Edits to a nanobody against a Clostridium gasigenes DUF4325 protein

The target is a DUF4325 domain-containing protein from Clostridium gasigenes, possibly just one domain of it.

Target sequence: MDIKVRNILGENISIEDAILLREIVRTNINTGVTIDFEGFEKISSVFLNCLLSDLINKFGREYIFKQVNVKNLSNYTDFSRVVLGTTFQ

Starting nanobody, numbered sequentially along the chain: QVQLQESGGGLVQAGGSLRLSCAASGRTLSNFFVAWFRQTPGKEREFVAAINWDGGLTLYADSVKGRLTISRGNAKNTVSLQMNVLKPDDTAVYYCAAKNARSKTSYLYWGQGTQVTVSS

The two are predicted to dock like this:
């Protein structure tokens, strides 16, 4: 499933929007989801944590890393840290 | 300030069809992203289908692809969910949710839900 965030959530996003996106991802996680952040300069780490933390707790970090892909995310390091739970040092 | 109302639920036999509708009180849904969710007792709410403000993007849960169709009415005052080839597993309360995609503030509005019951 390909999800273009700007087309779903519009230009201004909040915690409630991360929850909505999380529920869409949860339902389709078994077939895989790509989340496209085209049109956003930066996605807050709070948004990413709200989107991903409950999914990671439920399915595990390895499964989420495999099934959830992101595109056009300018702060990909923050996504990678949330999903992998480490810094790349 | 947006109040959403679902309609079209009811009892139907397996293999049957229903058409759900979602409307906002006193205004159109023409600038809104609209999604359908469903929930059975004791289970998490499940995404079903969504349509963006101009109808150019539709999303479906894999479990309902090919059986359900989300669409906007001619005047874009309502969003409909056409449900075909219904199965007992489709039994749930169906909620519509809406977000104004053009607003500078983000707020997600929810309907009260409509019961769909599919008997074998």
């Amino acid at each position: 499933m390909d999800i273009k965030v700007r087309n779903i959530l519009g230009e201004n996003i909040s915690i409630e929007d991360a929850i909505l996106l999380r529920e869409i991802v949860r339902t389709n996680i078994n077939t895989g989801v790509t989340i496209d952040f085209e049109g956003f300069e930066k996605i807050s780490s709070v948004f990413l944590n709200c989107l991903l933390s409950d999914l990671i707790n439920k399915f595990g970090r390895e499964y989420i890393f495999k099934q959830v892909n992101v595109k056009n995310l300018s702060n990909y390091t923050d996504f990678s840290r949330v999903v992998l739970g480490t810094t790349f040092q | 300030q947006v109040q959403l109302q679902e309609s079209g639920g009811g009892l139907v036999q397996a293999g049957g069809s229903l058409r759900l509708s979602c409307a906002a009180s006193g205004r159109t849904l023409s600038n809104f992203f609209v999604a359908w969710f469903r929930q059975t007792p004791g289970k998490e709410r499940e995404f079903v289908a969504a349509i963006n403000w101009d109808g150019g993007l539709t999303l479906y849960a894999d479990s309902v692809k090919g059986r359900l169709t989300i669409s906007r009415g001619n005047a874009k005052n309502t969003v409909s969910l056409q449900m075909n080839v219904l199965k007992p597993d489709d039994t749930a309360v169906y909620y519509c949710a809406a977000k104004n995609a053009r607003s500078k503030t983000s707020y997600l509005y929810w309907g009260q839900g409509t019961q769909v019951t599919v008997s074998s």

All structures and binding effects here are computed predictions, and experiments might show something different.

The first mutant combines L57→W in the binder's CDR2 with K104→I in CDR3, and predicted affinity falls. Both original residues sit at the margin of the interface, L57 grazing the target's N7 and I8, and K104 its N12. The mutant cannot be placed reliably on the target, so it is unclear whether the added bulk or the lost charge is responsible.

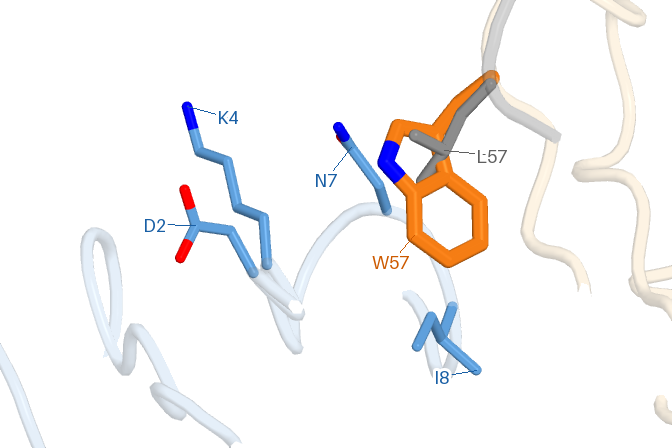
L57→W near target D2, K4, N7 and I8, with the old side chain in gray, the new one in orange and target residues in blue. In every panel, a dashed line is a polar contact in that particular model; only those that persist from model to model count as bonds in the text.

With F33→P in CDR1 and L108→E in CDR3, the modelled interaction gets weaker. F33 lies against the target's I8 and L20, while L108 also covers L20 and makes a backbone hydrogen bond to target E16. The new binding geometry is uncertain. Proline offers less nonpolar surface, and glutamate brings negative charge toward the target's acidic E16 and D17, so either could hurt.

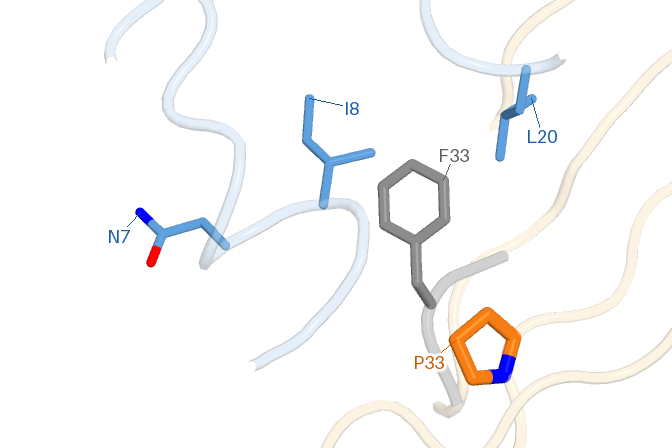
F33→P with target N7, I8 and L20.

Pairing G56→D in CDR2 with L108→I makes predicted binding stronger. Position 56 has no lasting contact with the target before or after. I108 keeps the contact with target L20 and rests against E16, though the backbone hydrogen bond is not seen in this model, and the binder's W53 gains contact with target I8. Isoleucine's branching may suit this helix surface, but the two edits are not separated. Both carry forward in the new running best.

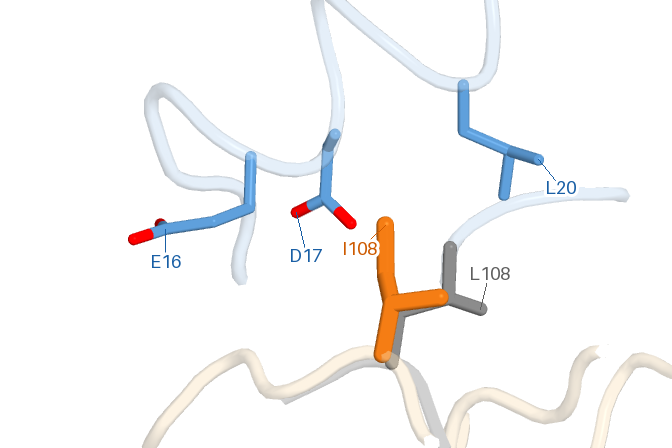
L108→I with target E16, D17 and L20.

Next come K104→P and the reversion I108→L, which lower predicted affinity. K104 only brushes target N12, whereas I108 sits against E16 and L20. No dependable pose emerges. Losing the isoleucine's fit could matter, as could a proline constraining CDR3.

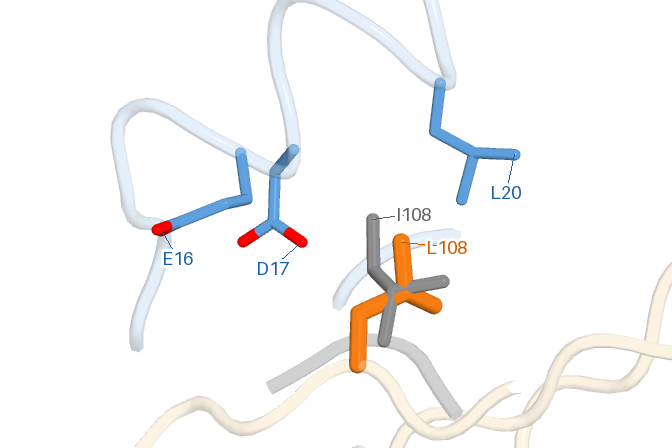
I108→L with target E16, D17 and L20.

The single edit K99→I in CDR3 makes the modelled interaction much weaker. The lysine forms a salt bridge with target D17, hydrogen-bonds to the backbone of L9 and N12, and lies along L9 and D17. Isoleucine can supply neither the charge nor those hydrogen bonds, which probably explains why the mutant finds no convincing position on the target.

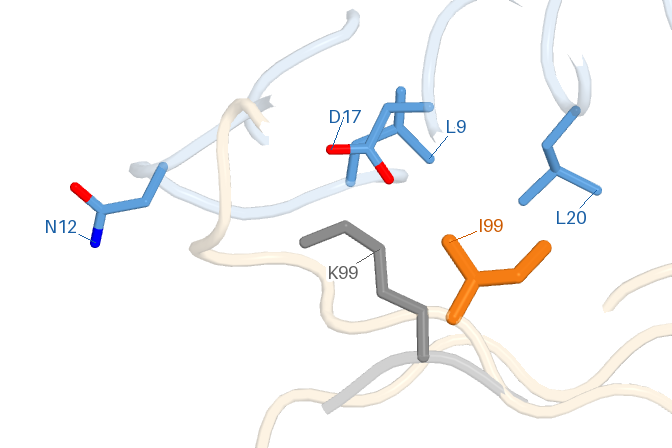
K99→I, laid onto the earlier design's pose, with target L9, N12, D17 and L20.

Predicted affinity rises with L57→M alone. In the running best, L57 contacts target N7 and I8. Methionine keeps I8 and reaches I3 on a target strand, plausibly because its longer, flexible chain can extend across this nonpolar patch. A backbone hydrogen bond to target N28 also shifts from the binder's D62 to its Y60. This mutant becomes the running best.

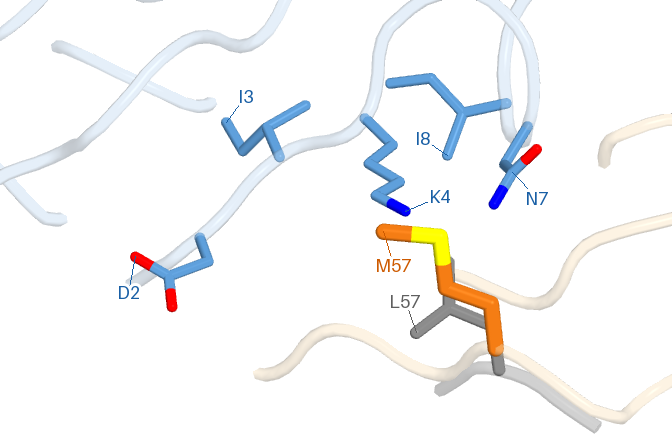
L57→M with target D2, I3, K4, N7 and I8.

Under F33→W together with CDR2's L59→V, predicted binding is far weaker. F33 spans target I8 and L20, and L59 touches M1 and I8. The model cannot settle on a pose. Tryptophan may be too large for its space and valine too short to reach its partners, so preserving hydrophobic character is evidently not enough.

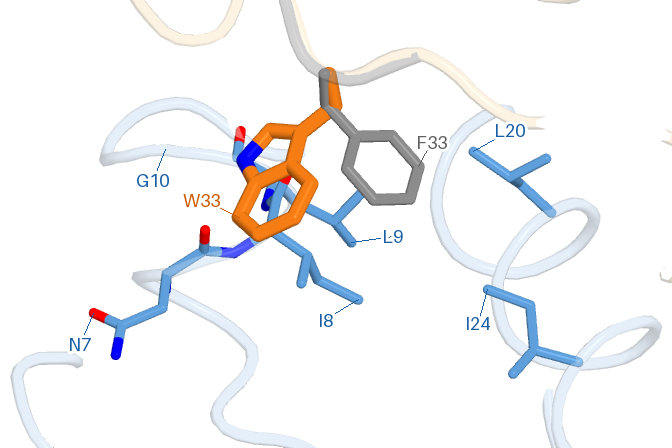
F33→W, laid onto the earlier design's pose, with target N7, I8, L9, G10, L20 and I24.

The mutant carrying F33→M and M57→S has a stronger modelled interaction. Both positions actually lose contact: M33 keeps target I8 but gives up L20, and S57 merely skims N7 and I8 where methionine lay against I3 and I8. Elsewhere in the binder, F47 picks up target M1, W53 picks up G10, and L59 moves from M1 to I3. The hydrogen bond from Y60 to target N28 and the nonpolar contact of K99 with L9 disappear. Slimmer side chains may let the surrounding residues seat better, though neither edit can be credited alone. Both join the running best.

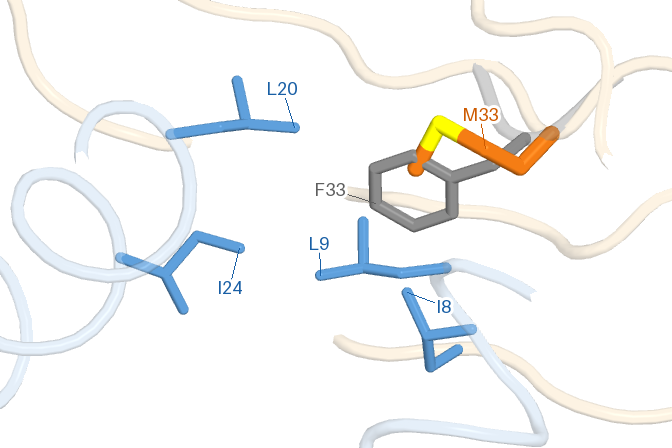
F33→M with target I8, L9, L20 and I24.

L59→F with Y107→I in CDR3 sends predicted affinity sharply down. Phenylalanine keeps target I8 but contacts M1 in place of I3, while position 107 stays at the fringe of target E16 with either residue. The visible change is at 59, where a rigid ring may fit poorly between I3 and I8.

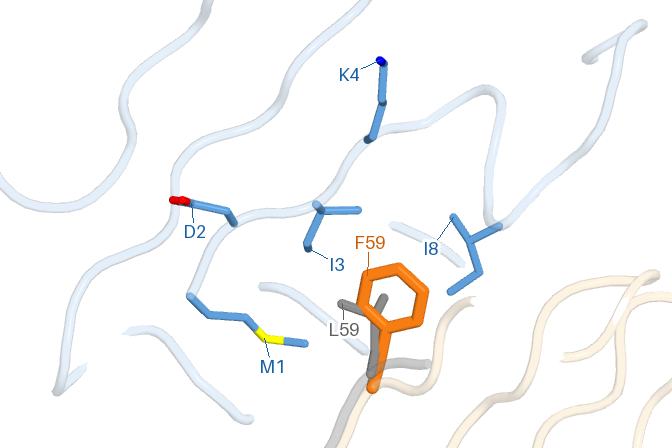
L59→F with target M1, D2, I3, K4 and I8.

When L59→F is paired with S57→E, predicted binding is again much weaker. F59 makes the same trade of target I3 for M1. E57 forms a hydrogen bond with target N7, which serine hardly reached, but the binder's N52 loses its bond to the N7 backbone. The new polar contact thus comes at the expense of an existing one.

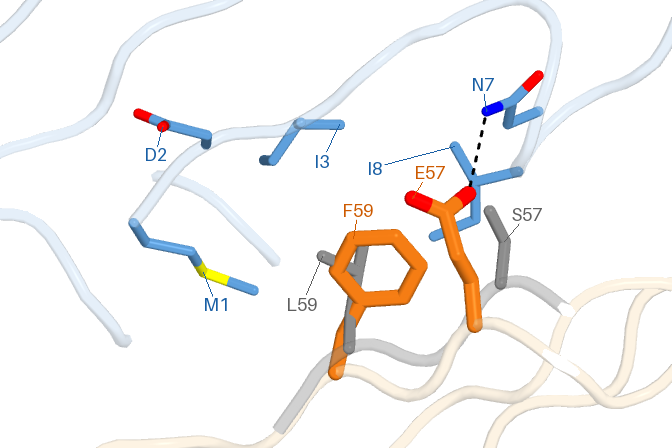
L59→F and S57→E with target M1, D2, I3, N7 and I8.

M33→L on its own weakens the modelled interaction greatly. Methionine rests against target I8, and the leucine mutant has no trustworthy pose. Since the two residues are similar in size and hydrophobicity, shape is the likely issue: an unbranched chain may bend into a space that leucine's fork cannot fill well.

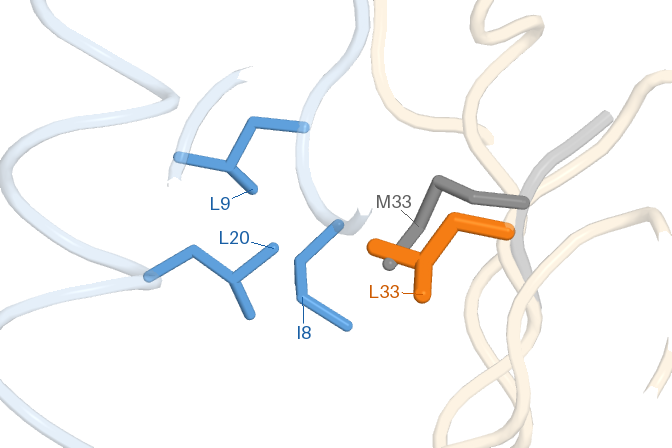
M33→L with target I8, L9 and L20.

For A101→P in CDR3 plus I108→L, predicted affinity falls. Alanine lightly touches the target loop at G10 and E11, and proline extends this to L9 and N12 without making firm contact. L108 retains target L20 but loses both the side-chain contact and the backbone hydrogen bond that I108 has with E16. This fits a preference for isoleucine, although both reversions to leucine come with a proline elsewhere in the loop.

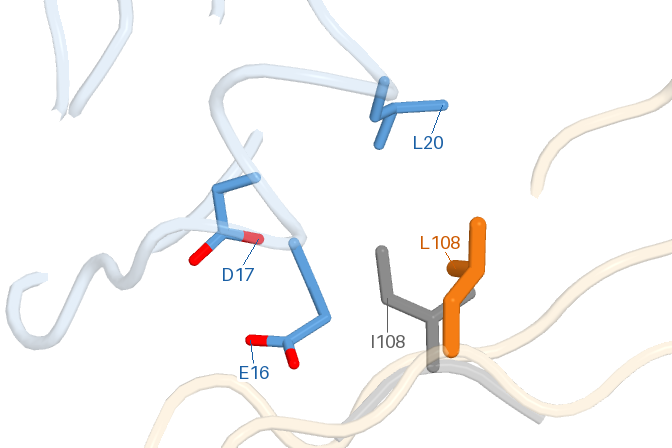
I108→L with target E16, D17 and L20.

Combining S57→M and L59→R leaves predicted binding far weaker. M57 makes fuller contact with target N7 and I8 than serine does. R59 gives up I3 and I8, instead touching M1 and hydrogen-bonding to the backbone of D2. The binder's F47 loses target M1 and its D62 loses the backbone bond to N28, while K99 regains L9. Methionine was favorable at 57 earlier, so suspicion falls on replacing a nonpolar contact with a charged side chain at 59.

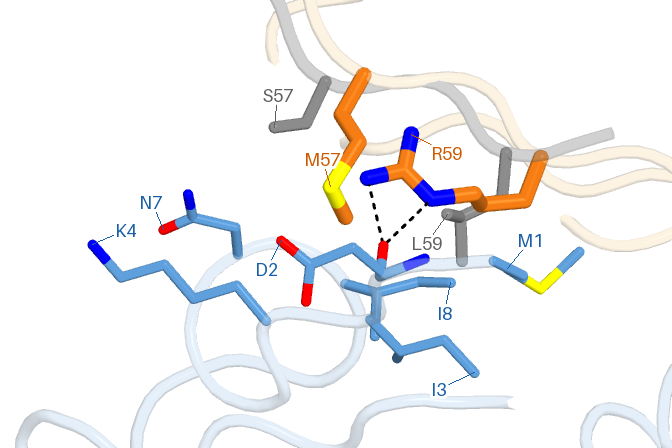
L59→R and S57→M with target M1, D2, I3, K4, N7 and I8.

W53→S in CDR2 and K99→Y together bring a large drop in predicted affinity. W53 covers target N7, I8 and G10, a surface serine is too small to span. Tyrosine lacks the positive charge that pairs K99 with target D17, and is unlikely to reproduce its bonds to the L9 and N12 backbone. The pose is unresolved, and either loss could be enough.

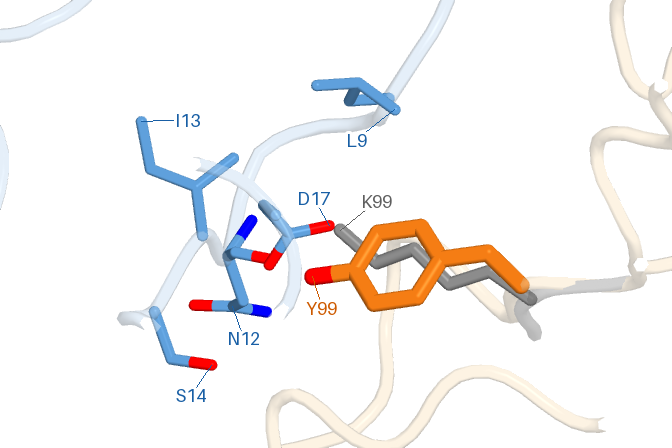
K99→Y, laid onto the earlier design's pose, with target L9, N12, I13, S14 and D17.

Tested alone, L59→F makes the modelled interaction much weaker. Leucine bridges target I3 and I8, and this time the phenylalanine mutant cannot be positioned with confidence. The edit is therefore harmful by itself, and could account for the declines in both earlier mutants that contain it.

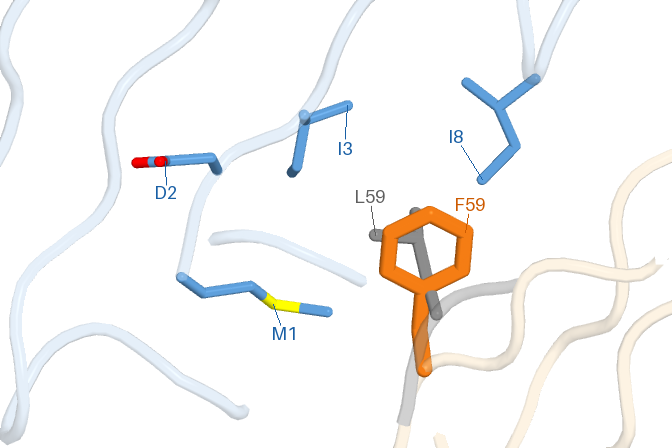
L59→F with target M1, D2, I3 and I8.

With S103→R in CDR3, predicted affinity is essentially unchanged. Both residues hydrogen-bond to target N12 through their backbone, which probably explains why the side chain matters little. Arginine adds no contact, and the binder's E46 loses touch with target T27. The running best keeps its serine.

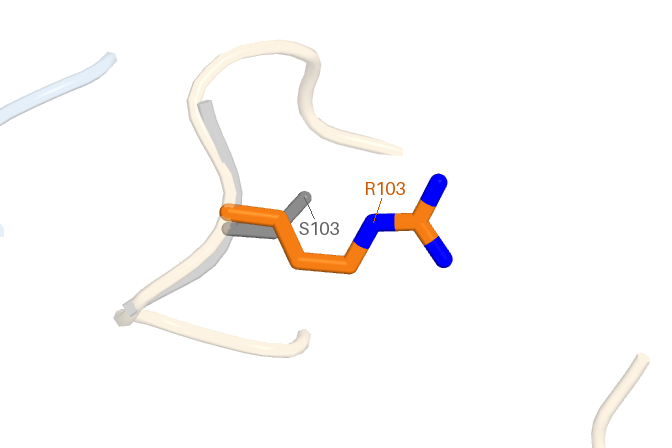
S103→R, with no target residue close enough to be drawn.

The best design overall carries F33→M, G56→D, L57→S and L108→I relative to the start. Its predicted binding is far stronger than the starting nanobody's, and its interface is modelled with confidence.

Final sequence: QVQLQESGGGLVQAGGSLRLSCAASGRTLSNFMVAWFRQTPGKEREFVAAINWDGDSTLYADSVKGRLTISRGNAKNTVSLQMNVLKPDDTAVYYCAAKNARSKTSYIYWGQGTQVTVSS

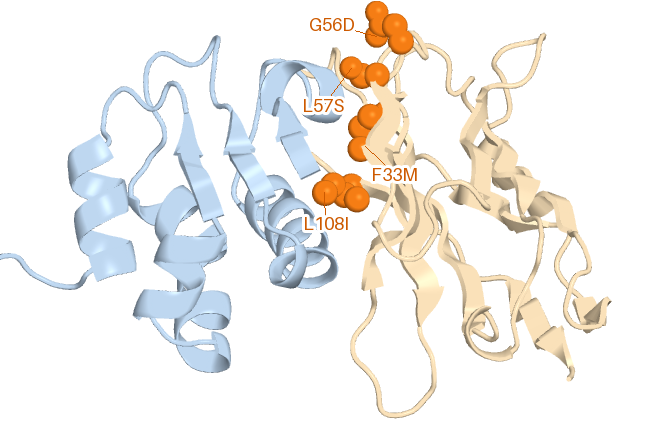
The final complex, with the target in pale blue, the binder in pale orange and side chains that differ from the start as orange spheres.

The predictions favor a binder that covers the target's nonpolar surface with closely fitting side chains. Around target I8, that means flexible methionine at binder position 33, the broad ring of W53, and leucine at 59 reaching across to I3. Leucine at 33 and phenylalanine at 59 are each costly alone. Proline or tryptophan at 33, valine or arginine at 59, and serine at 53 appear only in paired edits with weaker predicted binding. Position 57 can be small, at least alongside M33.

At target D17 and the adjoining loop, the predictions favor lysine at binder position 99, supplying positive charge and hydrogen bonds to the backbone, so uncharged replacements are best avoided. Position 108 appears to suit isoleucine against target E16 and L20, while 103 works through its backbone and tolerates arginine. Every mutant that introduces a proline has lower predicted affinity, though always with another edit present.

The rest of the modelled interface is untested by edits. The binder's N52 bonds to target N7, and its S106 to S14 and D17. In the framework, F37, F47 and W110 cover the target helix from L20 to T27, E44 forms salt bridges with target R26 and K58, and D62 hydrogen-bonds to N28 and T31. These aromatic and polar contacts are all present in the design the predictions favor most, and are sensible to keep.